# Side-chain preferences of a minibinder against an anti-sigma factor antagonist

A phenylalanine on one helix of the target, an anti-sigma factor antagonist from Rhodospirillales, marks a site where aliphatic side chains lie among serines and charged residues. The binder is a helical miniprotein of 79 residues. All structures and changes in binding described here are computed, and none has been checked by measurement.

Target sequence: MDITESSVSGVKVAALKGRLDTATAPAAEGAILGMLEGGSKVVADLAEVHYVSSAGLRVLLKAAKQAKAGGGSFAVASPQAPVREVLEISGFDKILSIHATRDAAVAGLA

Starting binder: HITTEELADGYDGLAKDFFQAAEEGTEAGAEKLRRRLRRVDRMVAAVEAEGRYSREIREILRKHRKLRPWILRLLARFN

Backbone model:
């Protein structure tokens, strides 16, 4: 799992690459939750994530809950179709902003 | 007989229990989700056995089919 942090228009971007699974979820969680400190706006860009497990979904849910609690914002960009679908059909989209592209997610938070 | 409303309510409860179990990461949440899944699976089987495939029923069955693998993978973490 590679995690690249950047900033675009006042929005922090965590670009994830590879698998978001039980083995990699702790590192992704630490990075994303760290970026959310101080009420920051954060996008998790999943464009290069080809697998997400239940542990990975938990990371996204924890990030969304922490952002709401801390006055920040959290969004997901470019989830592959199976991940996007499970988030939508489970109702996670009520607390988790989901966008087709990084640009849309950044614009939505900015 | 399972009404369309009862099936919809069962699925909505299943999705809610999945959300809570995924967020909590606890054995108790997983067991609650497992019980809900068994109940909703029986409802789906009953509806399918009746051959009822209205638009609303088809959409609920589609969502159940897509969500169920995610539920099973989450539950496997607690076996």
């Amino acid at each position: 799992m590679d995690i690249t942090e950047s900033s675009v228009s006042g929005v922090k971007v965590a670009a994830l690459k590879g698998r978001l699974d039980t083995a990699t979820a702790p590192a992704a969680e630490g990075a994303i939750l760290g970026m959310l400190e101080g009420g920051s706006k954060v996008v998790a860009d999943l464009a290069e994530v080809h697998y997400v497990s239940s542990a990975g979904l938990r990371v996204l849910l924890k990030a969304a809950k922490q952002a709401k609690a801390g006055g920040g914002s959290f969004a997901v960009a470019s989830p592959q179709a199976p991940v996007r679908e499970v988030l939508e059909i489970s109702g996670f989209d009520k607390i988790l902003s989901i966008h087709a592209t990084r640009d849309a997610a950044v614009a939505g938070l900015a | 007989h399972i009404t369309t409303e009862e099936l919809a309510d069962g699925y909505d409860g299943l999705a809610k229990d999945f959300f809570q179990a995924a967020e909590e990461g606890t054995e108790a949440g997983a067991e609650k989700l497992r019980r809900r899944l068994r109940r909703v699976d029986r409802m789906v089987a009953a509806v399918e056995a009746e051959g009822r495939y209205s638009r609303e029923i088809r959409e609920i069955l589609r969502k159940h089919r897509k969500l169920r693998p995610w539920i099973l993978r989450l539950l496997a973490r607690f076996n």

On binder helix 1, Phe18 and Phe19 meet target Phe92, while Glu23 reaches target Arg58 and Lys65. On helix 3, Lys63 and Leu67 rest against target Ile89, and Trp70 covers target Val52, Leu57 and Val86. Each design is made from, and compared with, the best sequence so far, called the template. All mutations are in the binder.

## p.Arg73Tyr

The mutation p.Arg73Tyr is predicted to weaken binding. Arg73, on helix 3, only grazes target Tyr51, and with tyrosine the binder has no reliable placement. So marginal an original contact does not explain the loss.

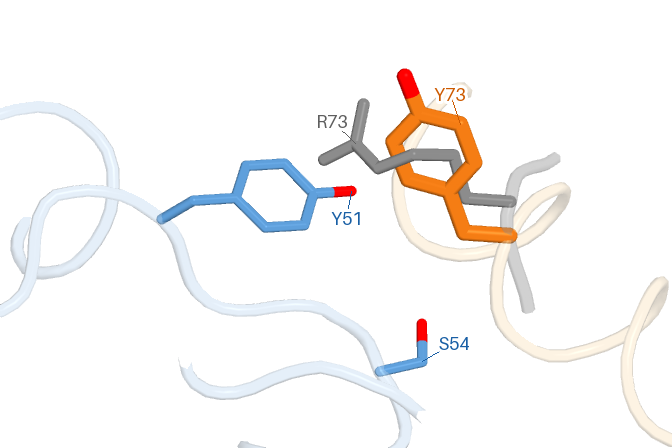
The p.Arg73Tyr site, with the old side chain in gray, the new one in orange, and target Tyr51 and Ser54 in blue. Throughout, dashed lines are the polar contacts of just the one model drawn; the text goes by what most predictions agree on, which may be fewer bonds.

## p.Arg62Val + p.Trp70His

The helix 3 pair p.Arg62Val + p.Trp70His ranks far lower than the template. Valine cannot keep the salt bridge from Arg62 to target Glu85, and histidine offers less nonpolar surface than Trp70 to target Val52, Leu57 and Val86. No dependable complex emerges, and the two effects cannot be separated.

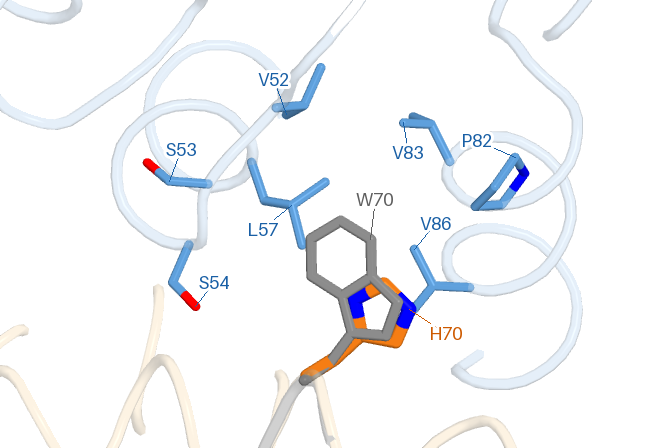
The p.Trp70His mutation laid onto the template's pose, with target residues including Val52, Leu57 and Val86.

## p.Glu23Trp

For p.Glu23Trp, the predicted effect is negative. Glu23 forms a salt bridge with target Lys65 and a backbone hydrogen bond to target Arg58. The variant's position is uncertain, but a bulky neutral ring is plausibly a poor partner for this basic patch.

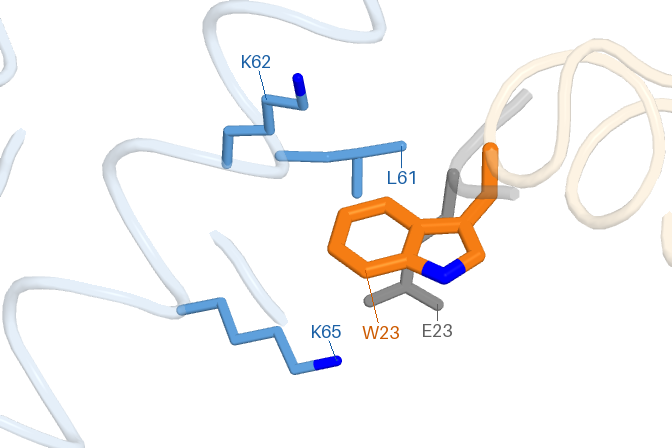
The p.Glu23Trp site beside target Leu61, Lys62 and Lys65.

## p.Phe18His + p.Ala22Val

Together, p.Phe18His + p.Ala22Val are predicted to strengthen binding greatly, and both helix 1 mutations enter the template. His18 keeps the contact with target Phe92, gives up Leu57 and hydrogen-bonds to Ser90. Where Ala22 only brushes target Arg58 and Leu61, Val22 sits against Leu57, Arg58 and Phe92. Elsewhere, hydrogen bonds appear from the binder's Glu24 backbone to target Arg58 and from binder Arg77 to target Ser54. Fuller hydrophobic packing may account for the gain, although this design isolates neither mutation.

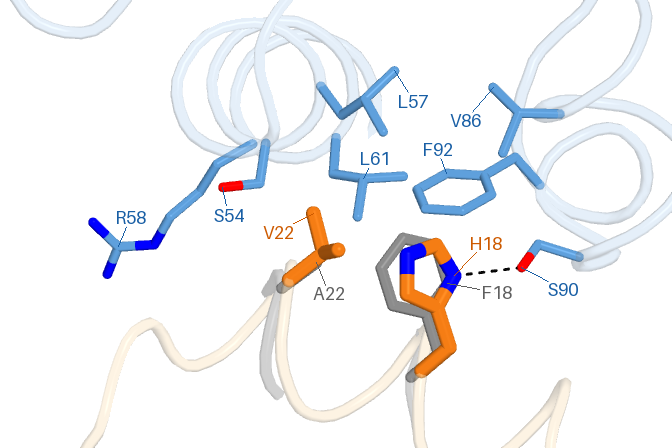
The p.Phe18His + p.Ala22Val sites among target residues including Leu57, Arg58, Ser90 and Phe92.

## p.Phe19Tyr

The mutation p.Phe19Tyr is predicted to be tolerated, ranking about level with the template, which keeps Phe19. Either ring lies against target Leu61, Phe92 and Ile95, so the added hydroxyl appears neither to contribute nor to obstruct.

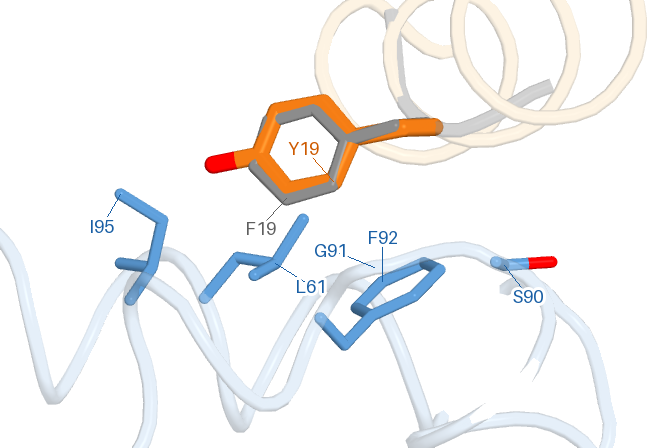
The p.Phe19Tyr site near target Leu61, Phe92 and Ile95.

## p.Leu67Phe

With p.Leu67Phe, the design ranks far worse. Leu67 makes a nonpolar contact with target Ile89, whereas the variant cannot be placed with confidence. Both residues are hydrophobic, so the larger, rigid ring probably fits the space poorly.

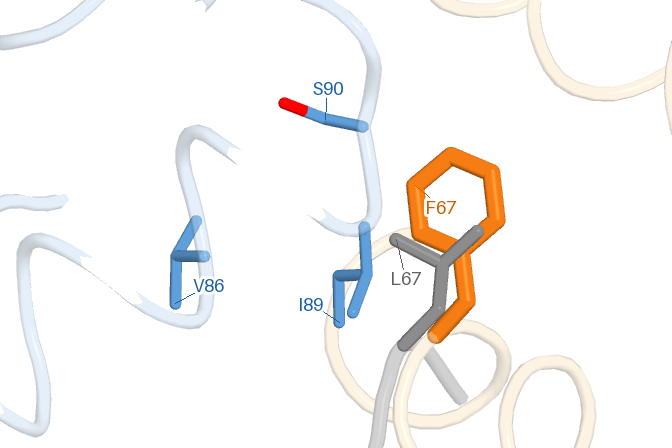
The p.Leu67Phe site with target Val86, Ile89 and Ser90.

## p.Ala15Thr

On helix 1, p.Ala15Thr is predicted to be damaging. Alanine and threonine both skim target Ile89 and Ser90, but the hydrogen bond from binder Arg77 to target Ser54 disappears. A β-branched residue may disturb the helix or its seating, though the local contacts show no clear cause.

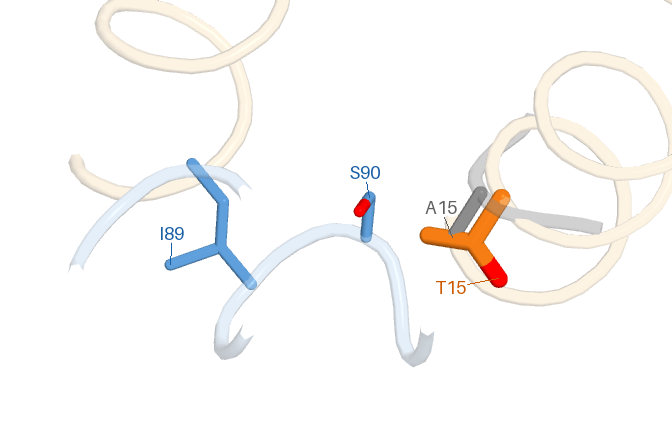
The p.Ala15Thr site next to target Ile89 and Ser90.

## p.Trp70Arg

The predicted effect of p.Trp70Arg is strongly negative. The indole that covers target Val52, Leu57 and Val86 gives way to a flexible, charged chain, and no reliable pose results. This nonpolar patch seems to need a broad hydrophobic partner, which also fits the earlier design containing His70.

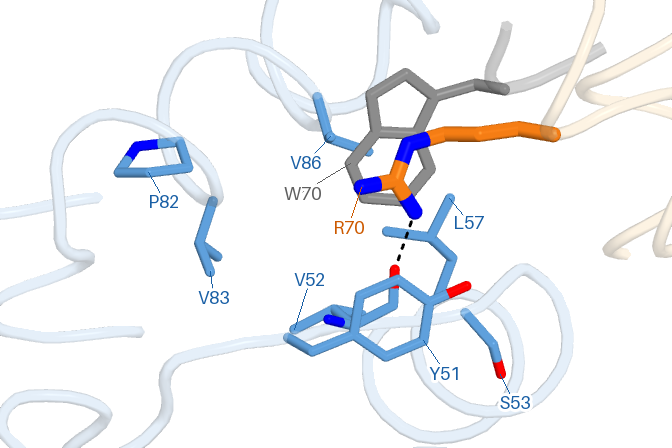
The p.Trp70Arg site amid target residues including Val52, Leu57, Val83 and Val86.

## p.Gly25Glu

The loop mutation p.Gly25Glu is predicted to be advantageous and is carried forward. Gly25 hardly reaches target Arg58, whereas Glu25 lies along it and forms a salt bridge. The charge pair apparently outweighs the loss of the hydrogen bond from the binder's Glu24 backbone to the same arginine.

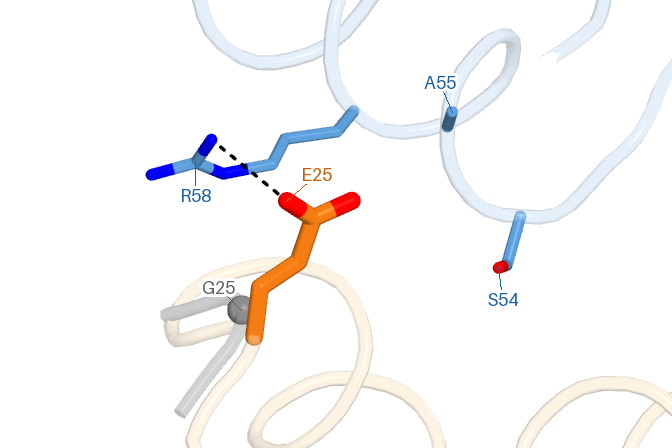
The p.Gly25Glu site with target Ser54, Ala55 and Arg58.

## p.His18Phe

The reversion p.His18Phe ranks far higher and becomes the template. Phe18 exchanges the histidine's hydrogen bond to target Ser90 for packing, retains target Phe92 and regains Leu57. Binder Trp70 also picks up target Ser53. A nonpolar ring seems to suit this spot better than a polar one, which suggests that Val22 drives the gain of the earlier paired mutation.

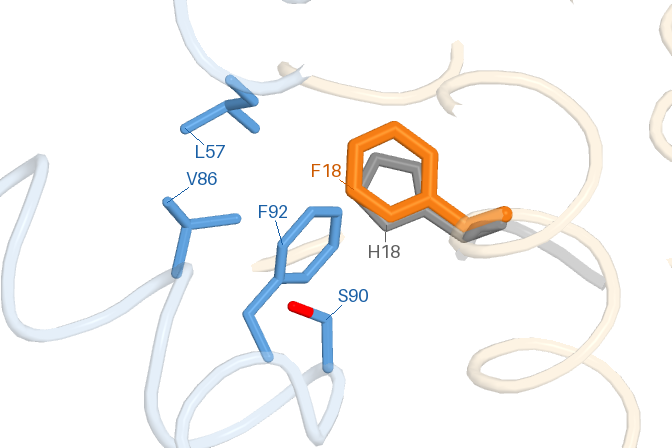
The p.His18Phe site facing target Leu57, Val86, Ser90 and Phe92.

## p.Val22Pro

The mutation p.Val22Pro is predicted to weaken binding sharply. Valine's packing against target Leu57, Arg58 and Phe92 is lost, proline makes no lasting contact, and the binder shifts. Its Phe18 moves from target Ser90 and Phe92 to Ser54 and Arg58, its Phe19 gains target Val86, and its Ala15 leaves target Ser90. Proline lacks an amide hydrogen and probably distorts helix 1.

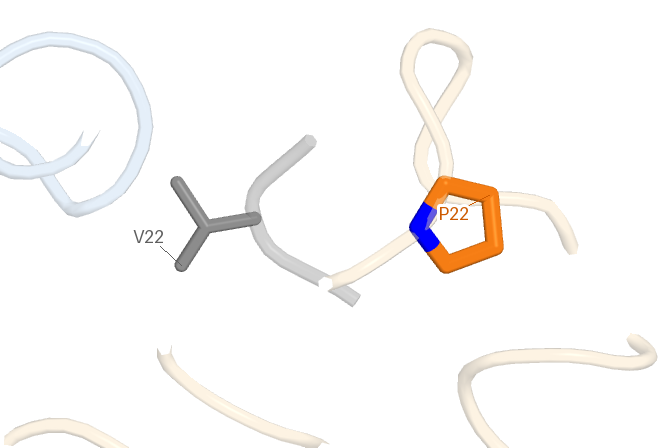
The p.Val22Pro site, with the template binder laid onto the variant's pose and no target residue near enough to draw.

## p.Phe18Gly

The p.Phe18Gly design ranks far lower. Glycine removes the ring that contacts target Leu57, Ser90 and Phe92, and the complex is no longer well defined. Lost hydrophobic burial and a more flexible helix may both contribute.

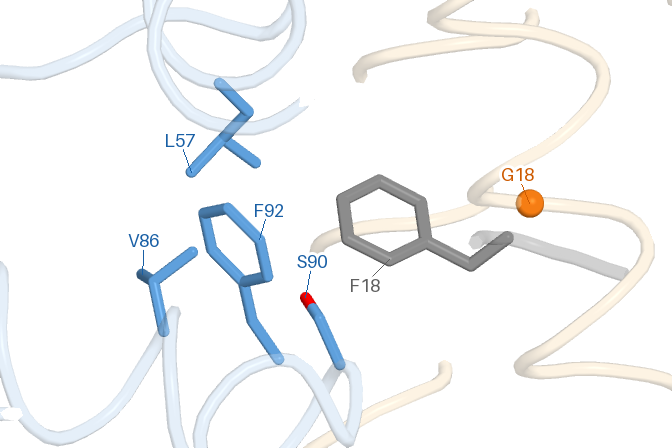
The p.Phe18Gly site with target Leu57, Val86, Ser90 and Phe92.

## p.Leu74Asn

On helix 3, p.Leu74Asn has a negative predicted effect. Asn74 keeps leucine's contact with target Ser54 and adds a hydrogen bond to it. That bond may not repay the cost of desolvating an amide, and asparagine also favors helices less than leucine does.

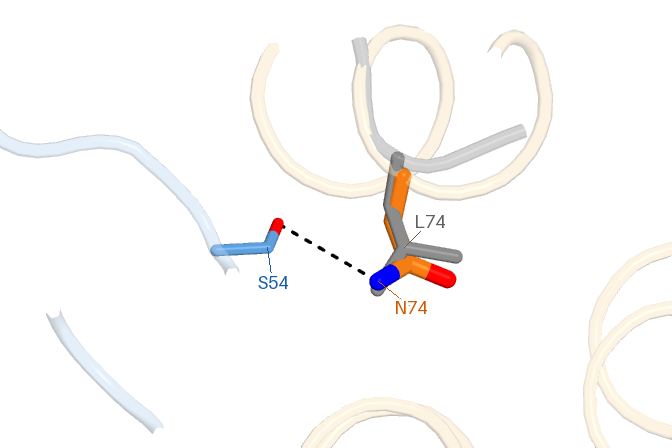
The p.Leu74Asn site beside target Ser54.

## p.Arg73Ala

The predicted effect of p.Arg73Ala is roughly neutral, and the template is unchanged. Alanine loses the arginine's glancing contact with target Tyr51, which therefore seems dispensable. The earlier result with tyrosine more likely reflects the added ring than the missing arginine.

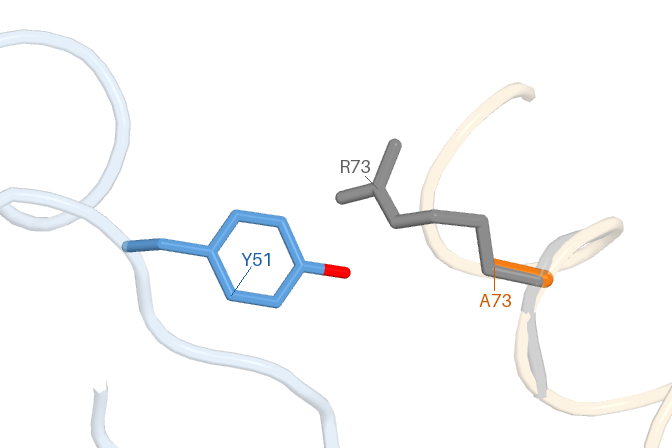
The p.Arg73Ala site with target Tyr51.

## p.Leu74Ile

The p.Leu74Ile design ranks worse. Both isomers touch target Ser54, so the contacts alone give no reason. Together with the asparagine result, this suggests a preference for leucine's shape or its high helix propensity.

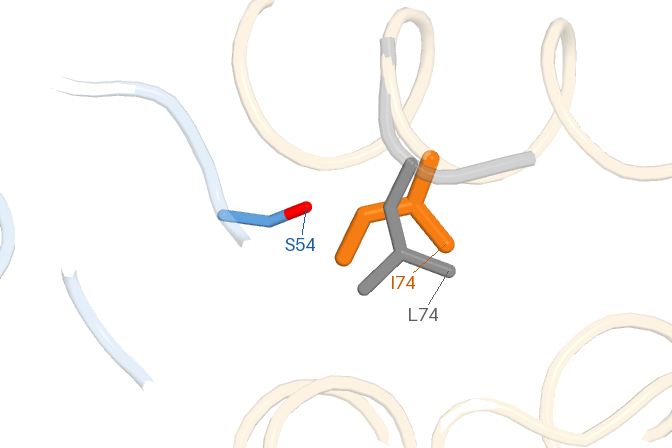
The p.Leu74Ile site next to target Ser54.

## p.Glu23Asp + p.Lys66Asn

The combination p.Glu23Asp + p.Lys66Asn is predicted to be tolerated, with about the same rank, and is not carried forward. Asp23 preserves the salt bridge to target Lys65 and the backbone hydrogen bond to Arg58, and adds a contact with Leu61. On helix 3, Asn66 touches target Glu85 as lysine does and also hydrogen-bonds to it. The retained interactions may explain the tie, although opposing effects could cancel.

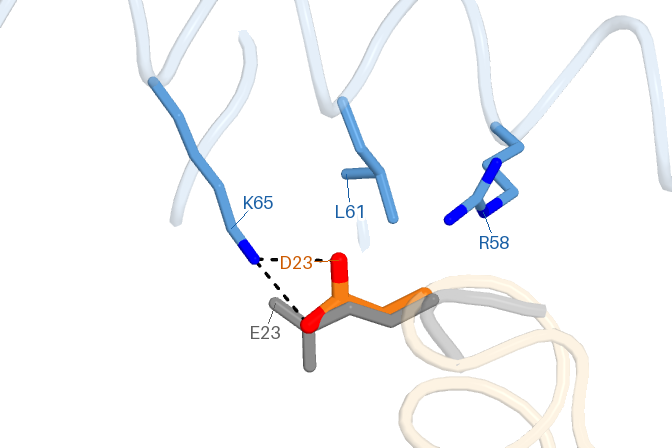
The p.Glu23Asp site with target Arg58, Leu61 and Lys65.

## p.Val22Leu

The mutation p.Val22Leu is predicted to be severely damaging. Leu22 still meets target Leu57 and Arg58, adding a contact with Ser54 and a backbone hydrogen bond to Arg58, while binder Glu23 gains packing against target Lys65. However, binder positions 22 and 18 both lose target Phe92. The longer side chain may hold helix 1 away from that ring.

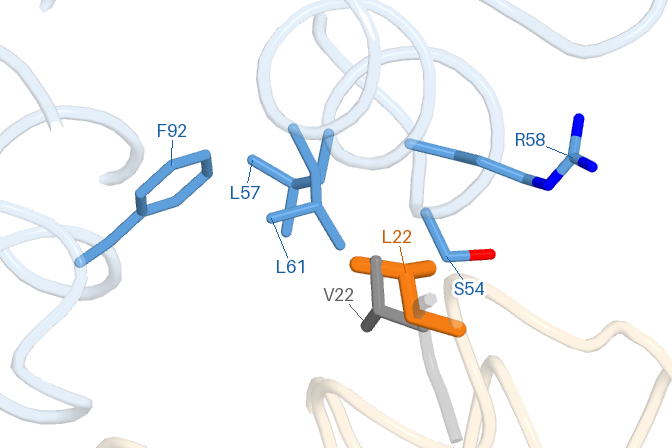
The p.Val22Leu site among target Ser54, Leu57, Arg58, Leu61 and Phe92.

## p.Lys63Tyr

With p.Lys63Tyr, the design ranks far lower. Lysine and tyrosine both rest on target Ile89, leaving the size of the drop unexplained. A slender, flexible chain may fit this part of helix 3 better than a ring, or its charge may matter.

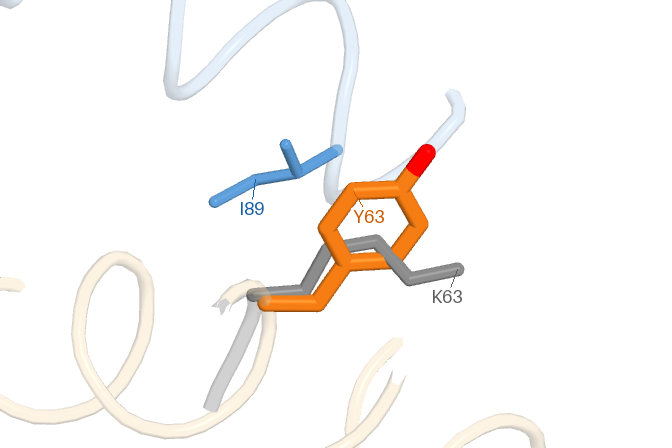
The p.Lys63Tyr site beside target Ile89.

## The design with p.Ala22Val + p.Gly25Glu

The best design overall is the one produced by p.His18Phe, and it differs from the start only by p.Ala22Val + p.Gly25Glu. It ranks far higher than the starting binder, and its interface is predicted with confidence.

Best sequence: HITTEELADGYDGLAKDFFQAVEEETEAGAEKLRRRLRRVDRMVAAVEAEGRYSREIREILRKHRKLRPWILRLLARFN

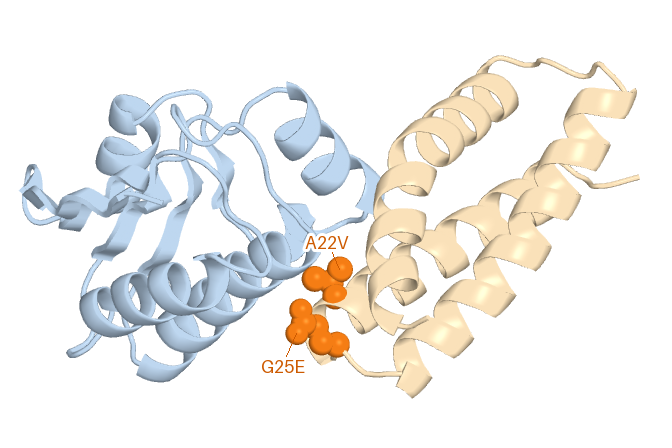
The whole complex, with the target in pale blue, the binder in pale orange, and the side chains from p.Ala22Val + p.Gly25Glu as orange spheres.

The predictions favor a closely fitted hydrophobic center. On helix 1, this means phenylalanine at 18 and valine at 22 against target Leu57 and Phe92, with phenylalanine or tyrosine at 19. On helix 3, they favor Trp70 over target Val52, Leu57 and Val86, Lys63 and Leu67 against target Ile89, and Leu74 beside target Ser54. Acidic residues suit the target's basic patch, with binder position 23 paired to Lys65 and position 25 to Arg58. Binder position 73 accepts arginine or alanine.

The same predictions disfavor aromatic rings at binder positions 23, 63, 67 and 73, β-branching at 15 and 74, proline or leucine at 22, glycine at 18 and arginine at 70. They also argue against trading a well-fitted nonpolar side chain for a hydrogen bond to a target serine, as histidine at 18 and asparagine at 74 both do.